# Fitting a nanobody to an MGMT family protein

How can a binder grip a surface that mixes charge, exposed backbone and hydrophobic side chains? The target here is an MGMT family protein from Propionibacteriaceae, possibly a single domain of it. Its largely helical site sets acidic residues beside a glycine-rich stretch, several leucines and a basic patch. All structures and effects on binding are computed, not measured.

Target sequence: MKAPTHQAPARPADVTVDLVLAAVDLVPEGRVVTYGDIAALVGTSARRVGTIMAQRGGEVSGWRVTNAQGGLPPHLLDLARKRWELEGIGWRDDRCLIRRHRADPLALAEAYDDLEH

Starting nanobody: EVQLQASGGGLVQPGGSLRLSCAASGITGRIFIMSWYRQAPGKQREVVATILDGGSTKYQDSVEGRFTISRDMAKNTVYLQMNSLKPEDTAVYFCNAEAGWRSGTEYWGQGTQVTVSS

Modelled complex:
Amino acid sequence: MKAPTHQAPARPADVTVDLVLAAVDLVPEGRVVTYGDIAALVGTSARRVGTIMAQRGGEVSGWRVTNAQGGLPPHLLDLARKRWELEGIGWRDDRCLIRRHRADPLALAEAYDDLEH
Amino acid sequence: EVQLQASGGGLVQPGGSLRLSCAASGITGRIFIMSWYRQAPGKQREVVATILDGGSTKYQDSVEGRFTISRDMAKNTVYLQMNSLKPEDTAVYFCNAEAGWRSGTEYWGQGTQVTVSS
Repeated sequence: MKAPTHQAPARPADVTVDLVLAAVDLVPEGRVVTYGDIAALVGTSARRVGTIMAQRGGEVSGWRVTNAQGGLPPHLLDLARKRWELEGIGWRDDRCLIRRHRADPLALAEAYDDLEH
Repeated sequence: EVQLQASGGGLVQPGGSLRLSCAASGITGRIFIMSWYRQAPGKQREVVATILDGGSTKYQDSVEGRFTISRDMAKNTVYLQMNSLKPEDTAVYFCNAEAGWRSGTEYWGQGTQVTVSS
């Protein structure tokens, strides 16, 4: 695929939101990523991903996307723990054990490229 | 709007087989967990089998090895293959879907009766 011939305007907000949500759903069962991991796939900022996840993360597998420490907002913890338990994602207190369960970034990048095509 | 349409129940002799199906329509967003529950007269509804969006399955101990849950992702349909049926499997079977994990929103189908009797 050829790169664009010139710089395009920033993507409309709706398109970025859709791409973030689609990327989140690529995270395999039993694995987790950070907001920054999704940001790198989509080409946006971790802050933007965090905002999108706060608003729309309930529509996708948002329990698989955490901050760098494996945490989620407190009001979501009981719901996330249910899903972590179901998927075999280890957790302690208010965070999943992200170092043990981090998704393979190469596999995610390949899945994301297939999504765009 | 949202509909889970369950079918496939019936009367069968012990040792027989039945296949339940449940098609989901009108659900926006991704369906993350689909389950079959059952409720025998005078008892509480209990989970029988669950299938996750990645294909992992979980079963109640009493049905493991005899029942198989599966799904068709393209059709948003979940199936329960029930083999080696026993009288204690007699119940109304309900399908369940979770869409939107944060609200705890669940959708339920109408039940389908399974009766295992001589």

Residues are numbered sequentially along each chain, not by an antibody convention. Each mutant is made from, and compared with, the parent, meaning the best design so far.

## 1. Ser56→Glu

Should the binder carry Ser56→Glu, its predicted affinity will fall. Ser56, in CDR2, hydrogen-bonds to the target's Glu29. The glutamate makes a backbone hydrogen bond there, and the binder's Gly55 adds another, but two carboxylates now sit close together. Their repulsion probably outweighs those bonds. The parent stays.

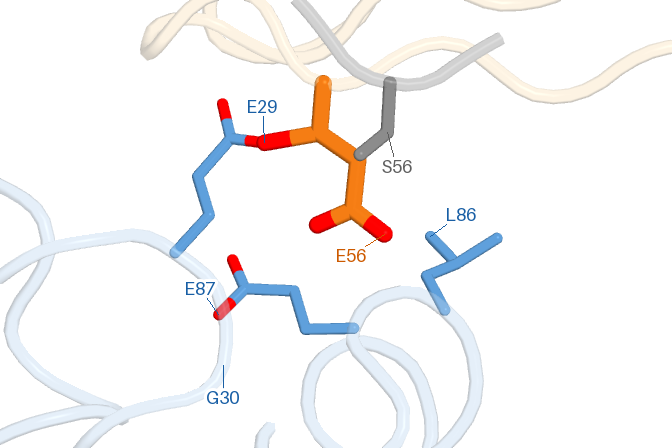
Ser56→Glu near the target's Glu29, Leu86 and Glu87, with the old side chain gray, the new one orange and target residues blue. The close-ups each come from a single predicted structure, whose polar contacts are dashed; the text goes by what most predictions agree on, which may be fewer bonds.

## 2. Arg30→Met and Trp101→Met

If Arg30→Met and Trp101→Met are engineered into this binder, the target is expected to find it a looser partner. In CDR1, Met30 only grazes the target's Asp25, with which arginine forms a salt bridge. In CDR3, Met101 keeps most of the tryptophan's packing but loses its hydrogen bonds to the target backbone at Gly57 and Val60, bonding backbone to backbone with Gly58 instead. The binder's Arg102 also loses its backbone partners. Either mutation could be responsible, and neither is kept.

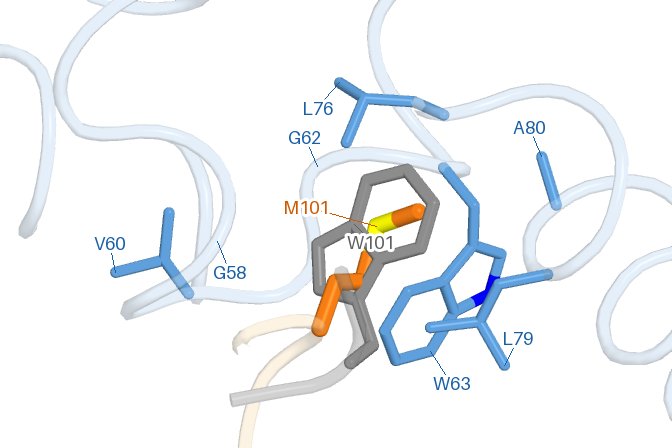
Trp101→Met among the target's Gly58, Val60, Trp63, Leu76 and Leu79.

## 3. Gly100→Ser and Arg102→Ile

Here's the takeaway for Gly100→Ser with Arg102→Ile: predicted binding holds steady. Within CDR3, Ser100 gains a hydrogen bond to the backbone of the target's Gly58. Ile102 still rests against Gly58 and Leu76 but cannot make arginine's hydrogen bonds to the backbone of Met53 and Ala54. The binder's Arg30 also loses its salt bridge. Gains and losses may cancel, and the parent is unchanged.

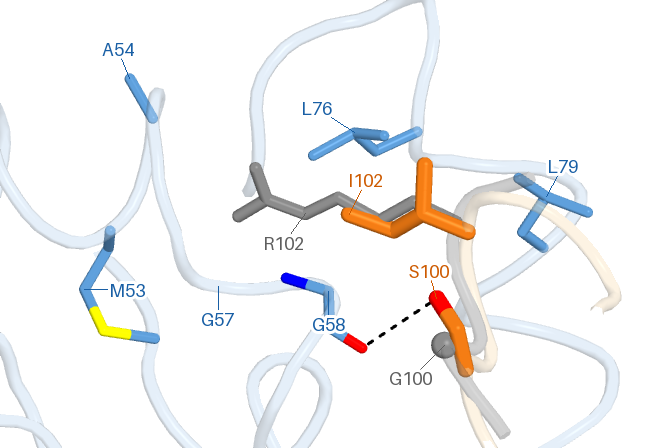
Gly100→Ser and Arg102→Ile beside the target's Met53, Ala54, Gly58 and Leu76.

## 4. Leu52→Ile and Lys58→Met

Should the binder carry Leu52→Ile and Lys58→Met, its computed affinity will fall sharply. In the parent's CDR2, Leu52 lies against the target's Glu29 and Leu86, while Lys58 touches Leu86 and hydrogen-bonds to its backbone. Isoleucine branches closer to the main chain, and methionine lacks lysine's amino group. The mutant cannot be placed reliably on the target, so its contacts offer no explanation. Both mutations are dropped.

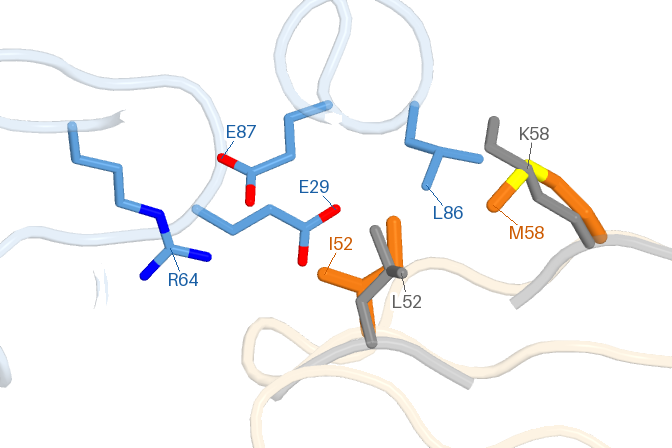
Leu52→Ile and Lys58→Met with the target's Glu29, Arg64, Leu86 and Glu87.

## 5. Arg30→Lys

If Arg30→Lys is engineered in, the target should find the binder an essentially unchanged partner, according to the prediction. Lysine still lies against the target's Asp25, though without the salt bridge. That particular bridge therefore seems dispensable when a long, positive side chain remains. The parent keeps arginine.

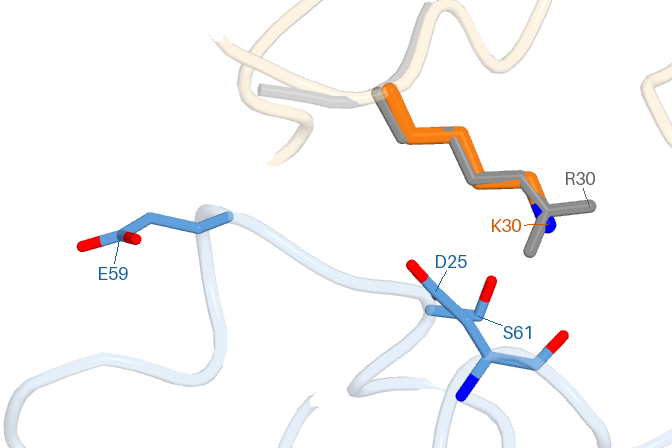
Arg30→Lys near the target's Asp25, Glu59 and Ser61.

## 6. Phe32→Glu and Ser56→Lys

For Phe32→Glu with Ser56→Lys, the takeaway is that modelled binding holds steady. Phe32, in CDR1, covers the target's Val60, Ser61 and Trp63; glutamate keeps only Trp63 but forms a salt bridge with Arg83. Lys56 bonds to the target's Glu29 through its own backbone and reaches the backbone of Glu87. New polar contacts may offset lost aromatic packing, though the two effects cannot be separated. Neither mutation is adopted.

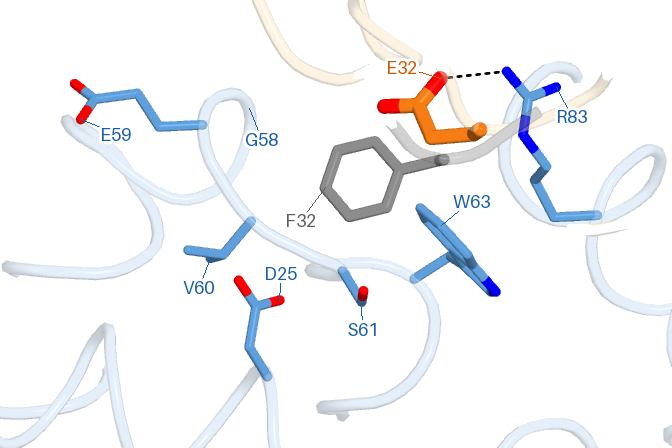
Phe32→Glu beside the target's Val60, Ser61, Trp63 and Arg83.

## 7. Arg102→Glu

Should the binder carry Arg102→Glu, its predicted affinity will rise. Glutamate preserves the packing against the target's Gly57, Gly58 and Leu76, and hydrogen-bonds to the backbone of Gly58 rather than Met53 and Ala54. Elsewhere, the binder's Ile33 meets Leu86, and its Asp53 is no longer near the target's Glu29 and Glu87, although it also loses a salt bridge with Arg64. The benefit may therefore be indirect. This mutant becomes the parent.

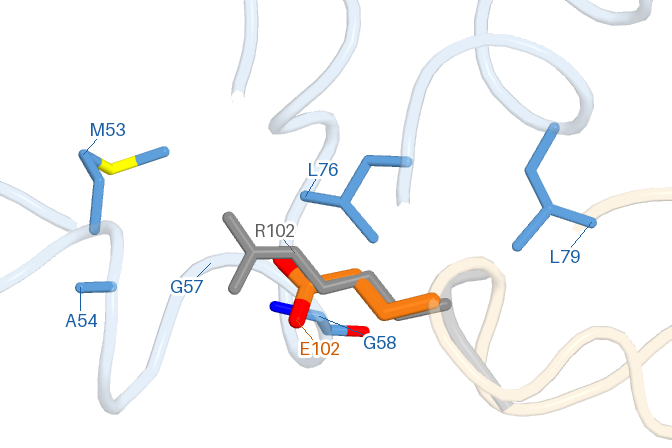
Arg102→Glu beside the target's Met53, Gly57, Gly58 and Leu76.

## 8. Ser56→Tyr

If Ser56→Tyr is engineered into this binder, the target is predicted to find it a looser partner. Serine's hydrogen bond to the target's Glu29 disappears, and the ring only brushes Glu29 and Leu86. The binder's Lys58 also stops resting on Leu86. Tyrosine has a hydroxyl too, but probably holds it too far out to replace serine's. Ser56 stays.

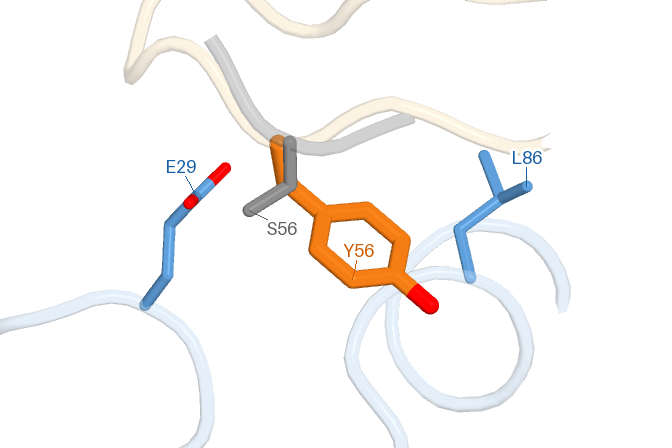
Ser56→Tyr near the target's Glu29 and Leu86.

## 9. Ser56→Glu with Glu102 present

Here's the takeaway for Ser56→Glu in the current parent: predicted binding deteriorates. The hydrogen bond to the target's Glu29 gives way to a close approach of negative charges, and a bond gained between the binder's Lys58 and the Leu86 backbone does not compensate. The same result in two backgrounds supports local repulsion as the cause. The mutation is discarded.

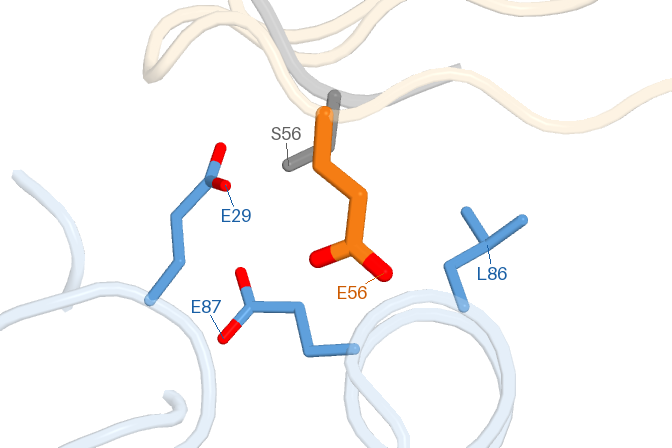
Ser56→Glu with the target's Glu29, Leu86 and Glu87.

## 10. Gly29→Ser and Leu52→Ser

Should the binder carry Gly29→Ser and Leu52→Ser, its affinity is expected to rise. The binder's position 29, in CDR1, makes no lasting contact before or after. Ser52 replaces leucine's nonpolar contact with the target's Glu29 by a hydrogen bond and still touches Leu86. The binder's Ser56 gains contacts with both, although its Asp53 is again near Glu29. A hydroxyl plausibly suits that carboxylate better than a hydrocarbon does, but neither mutation is tested alone. Both are carried forward.

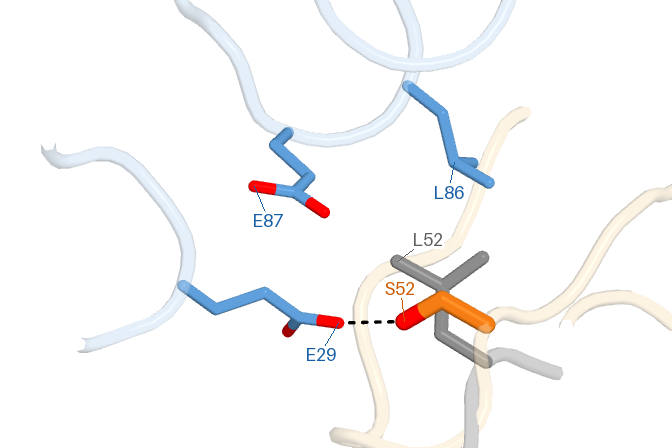
Leu52→Ser beside the target's Glu29, Leu86 and Glu87.

## 11. Gly55→Ser

If Gly55→Ser is engineered in, the model expects the target to find the binder a tighter partner. Gly55, in CDR2, scarcely reaches the target's Glu29, whereas serine hydrogen-bonds to it through both backbone and side chain. A carboxylate can accept bonds from several directions, so another small donor probably helps surround it. This mutant is the new parent.

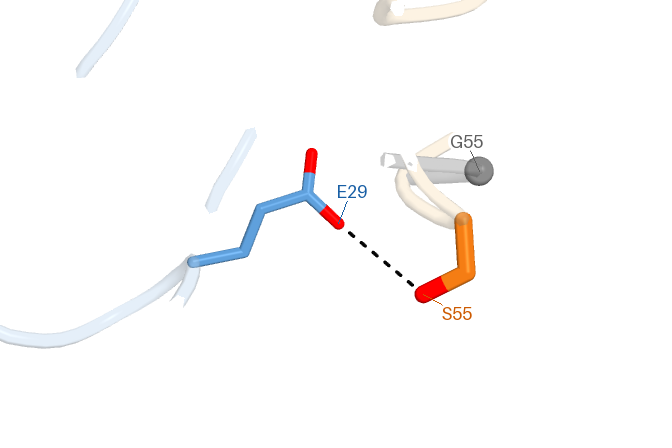
Gly55→Ser next to the target's Glu29.

## 12. Glu98→Asp

The takeaway for Glu98→Asp is that computed binding holds steady. Either acid at this CDR3 position forms salt bridges with the target's Lys82 and Arg83, whose flexible side chains can presumably accommodate the shorter reach. An added bridge from the binder's Glu106 to Lys82 brings no clear benefit. Glu98 is retained.

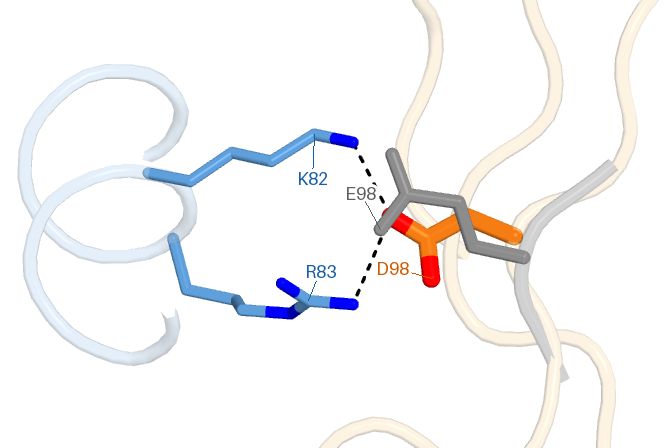
Glu98→Asp facing the target's Lys82 and Arg83.

## 13. Trp101→Ala

Should the binder carry Trp101→Ala, its predicted affinity will fall steeply. Tryptophan nestles among the target's Gly58, Gly62, Trp63, Leu76, Leu79, Ala80 and Arg83, and hydrogen-bonds to the backbone of Gly57 and Val60. Alanine reaches only Gly58 and Trp63, with a backbone bond to the former. A methyl group presumably leaves most of this pocket empty. The parent keeps its tryptophan.

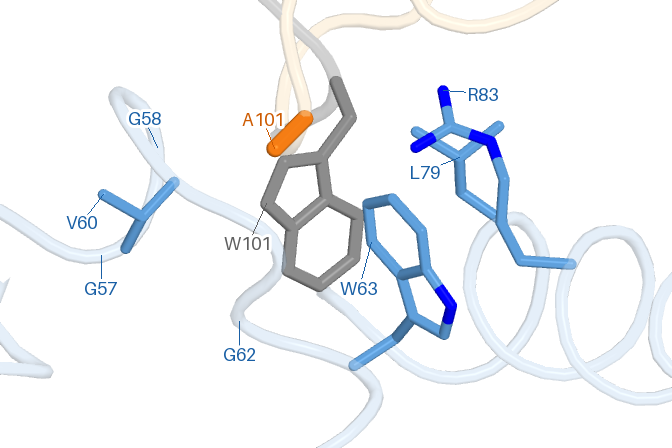
Trp101→Ala among the target's Gly58, Val60, Trp63, Leu79 and Arg83.

## 14. Glu102→Arg

If Glu102→Arg is engineered into this binder, the target is expected to find it much the same partner. Arginine trades the hydrogen bond to the target's Gly58 backbone for its former bonds to Met53 and Ala54, with packing preserved. Glutamate's earlier advantage thus seems to depend on the background, and the contacts here do not show why. Glu102 remains.

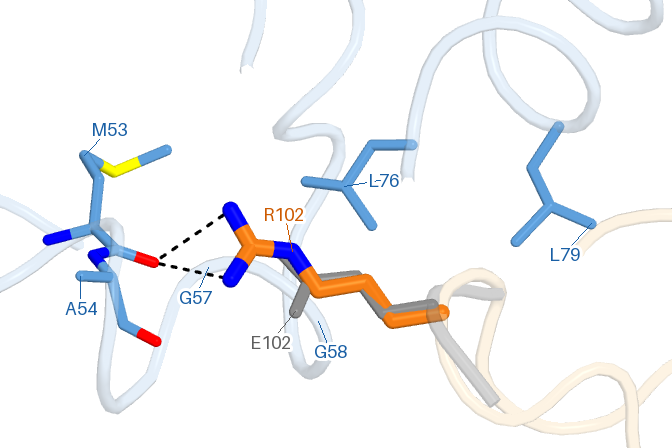
Glu102→Arg beside the target's Met53, Ala54, Gly58 and Leu76.

## 15. Arg30→Leu

Here's the takeaway for Arg30→Leu: predicted binding deteriorates greatly. In this parent, Arg30 forms a salt bridge with the target's Asp25 and a hydrogen bond with Ser61. Leucine makes no persistent contact at all. Since lysine is tolerated in the starting design, the likely need is for length and positive charge, rather than arginine specifically. Leucine is not kept.

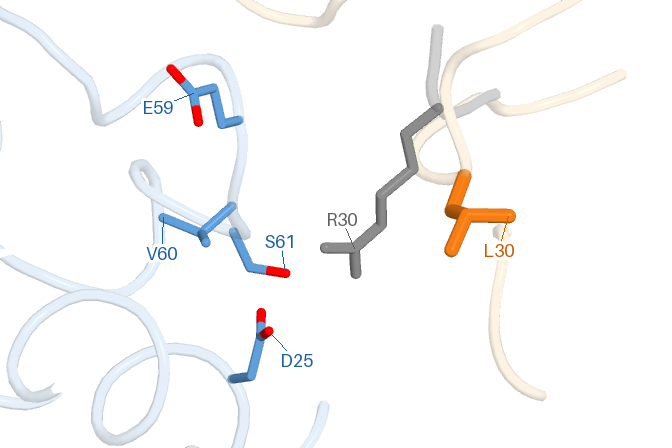
Arg30→Leu near the target's Asp25, Glu59 and Ser61.

## 16. Glu106→Gln

Should the binder carry Glu106→Gln, its modelled affinity will hold steady. Glu106, in CDR3, has no consistent partner on the target, and glutamine only skims Lys82. The position probably lies too near the edge of the interface for its charge to matter much. The parent stands.

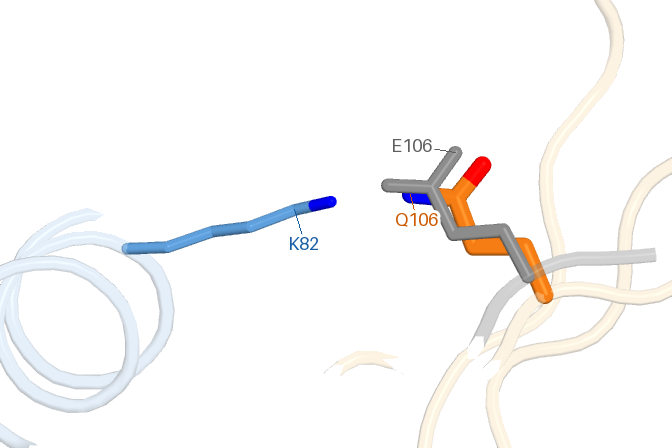
Glu106→Gln near the target's Lys82.

## What this target asks of a binder

The best design is mutant 11, which carries Gly29→Ser, Leu52→Ser, Gly55→Ser and Arg102→Glu. Its interface is modelled with confidence, and it is predicted to bind far better than the starting nanobody.

Final sequence: EVQLQASGGGLVQPGGSLRLSCAASGITSRIFIMSWYRQAPGKQREVVATISDGSSTKYQDSVEGRFTISRDMAKNTVYLQMNSLKPEDTAVYFCNAEAGWESGTEYWGQGTQVTVSS

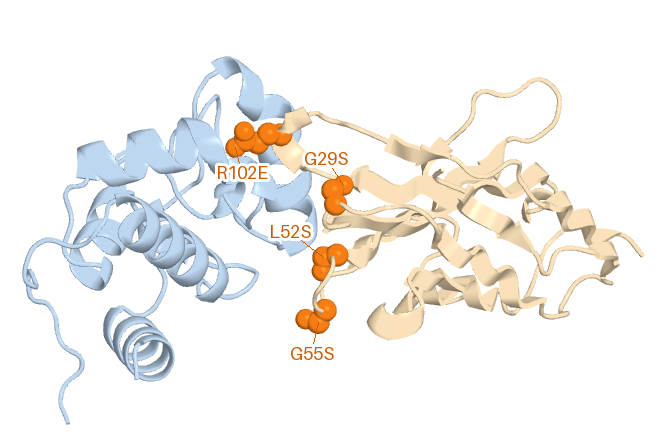
The whole final complex, with the target pale blue, the binder pale orange and side chains that differ from the start shown as orange spheres.

The predictions favor a large aromatic side chain at binder position 101, where tryptophan fills the pocket by the target's Trp63, Leu76 and Leu79. They favor a long, positive residue at position 30, facing Asp25. Around the target's Glu29 they favor small hydrogen-bond donors, with serines at binder positions 52, 55 and 56.

In support, either acid at binder position 98 pairs with the target's Lys82 and Arg83, while the binder's Phe32 and Ile33 supply nonpolar contact with Trp63 and Leu86, respectively. Position 102 accepts glutamate or arginine in the final background, and position 106 appears permissive.

The changes to avoid, on these predictions, are shrinking the binder's Trp101, putting leucine at position 30, placing glutamate or tyrosine at position 56, and combining Ile52 with Met58.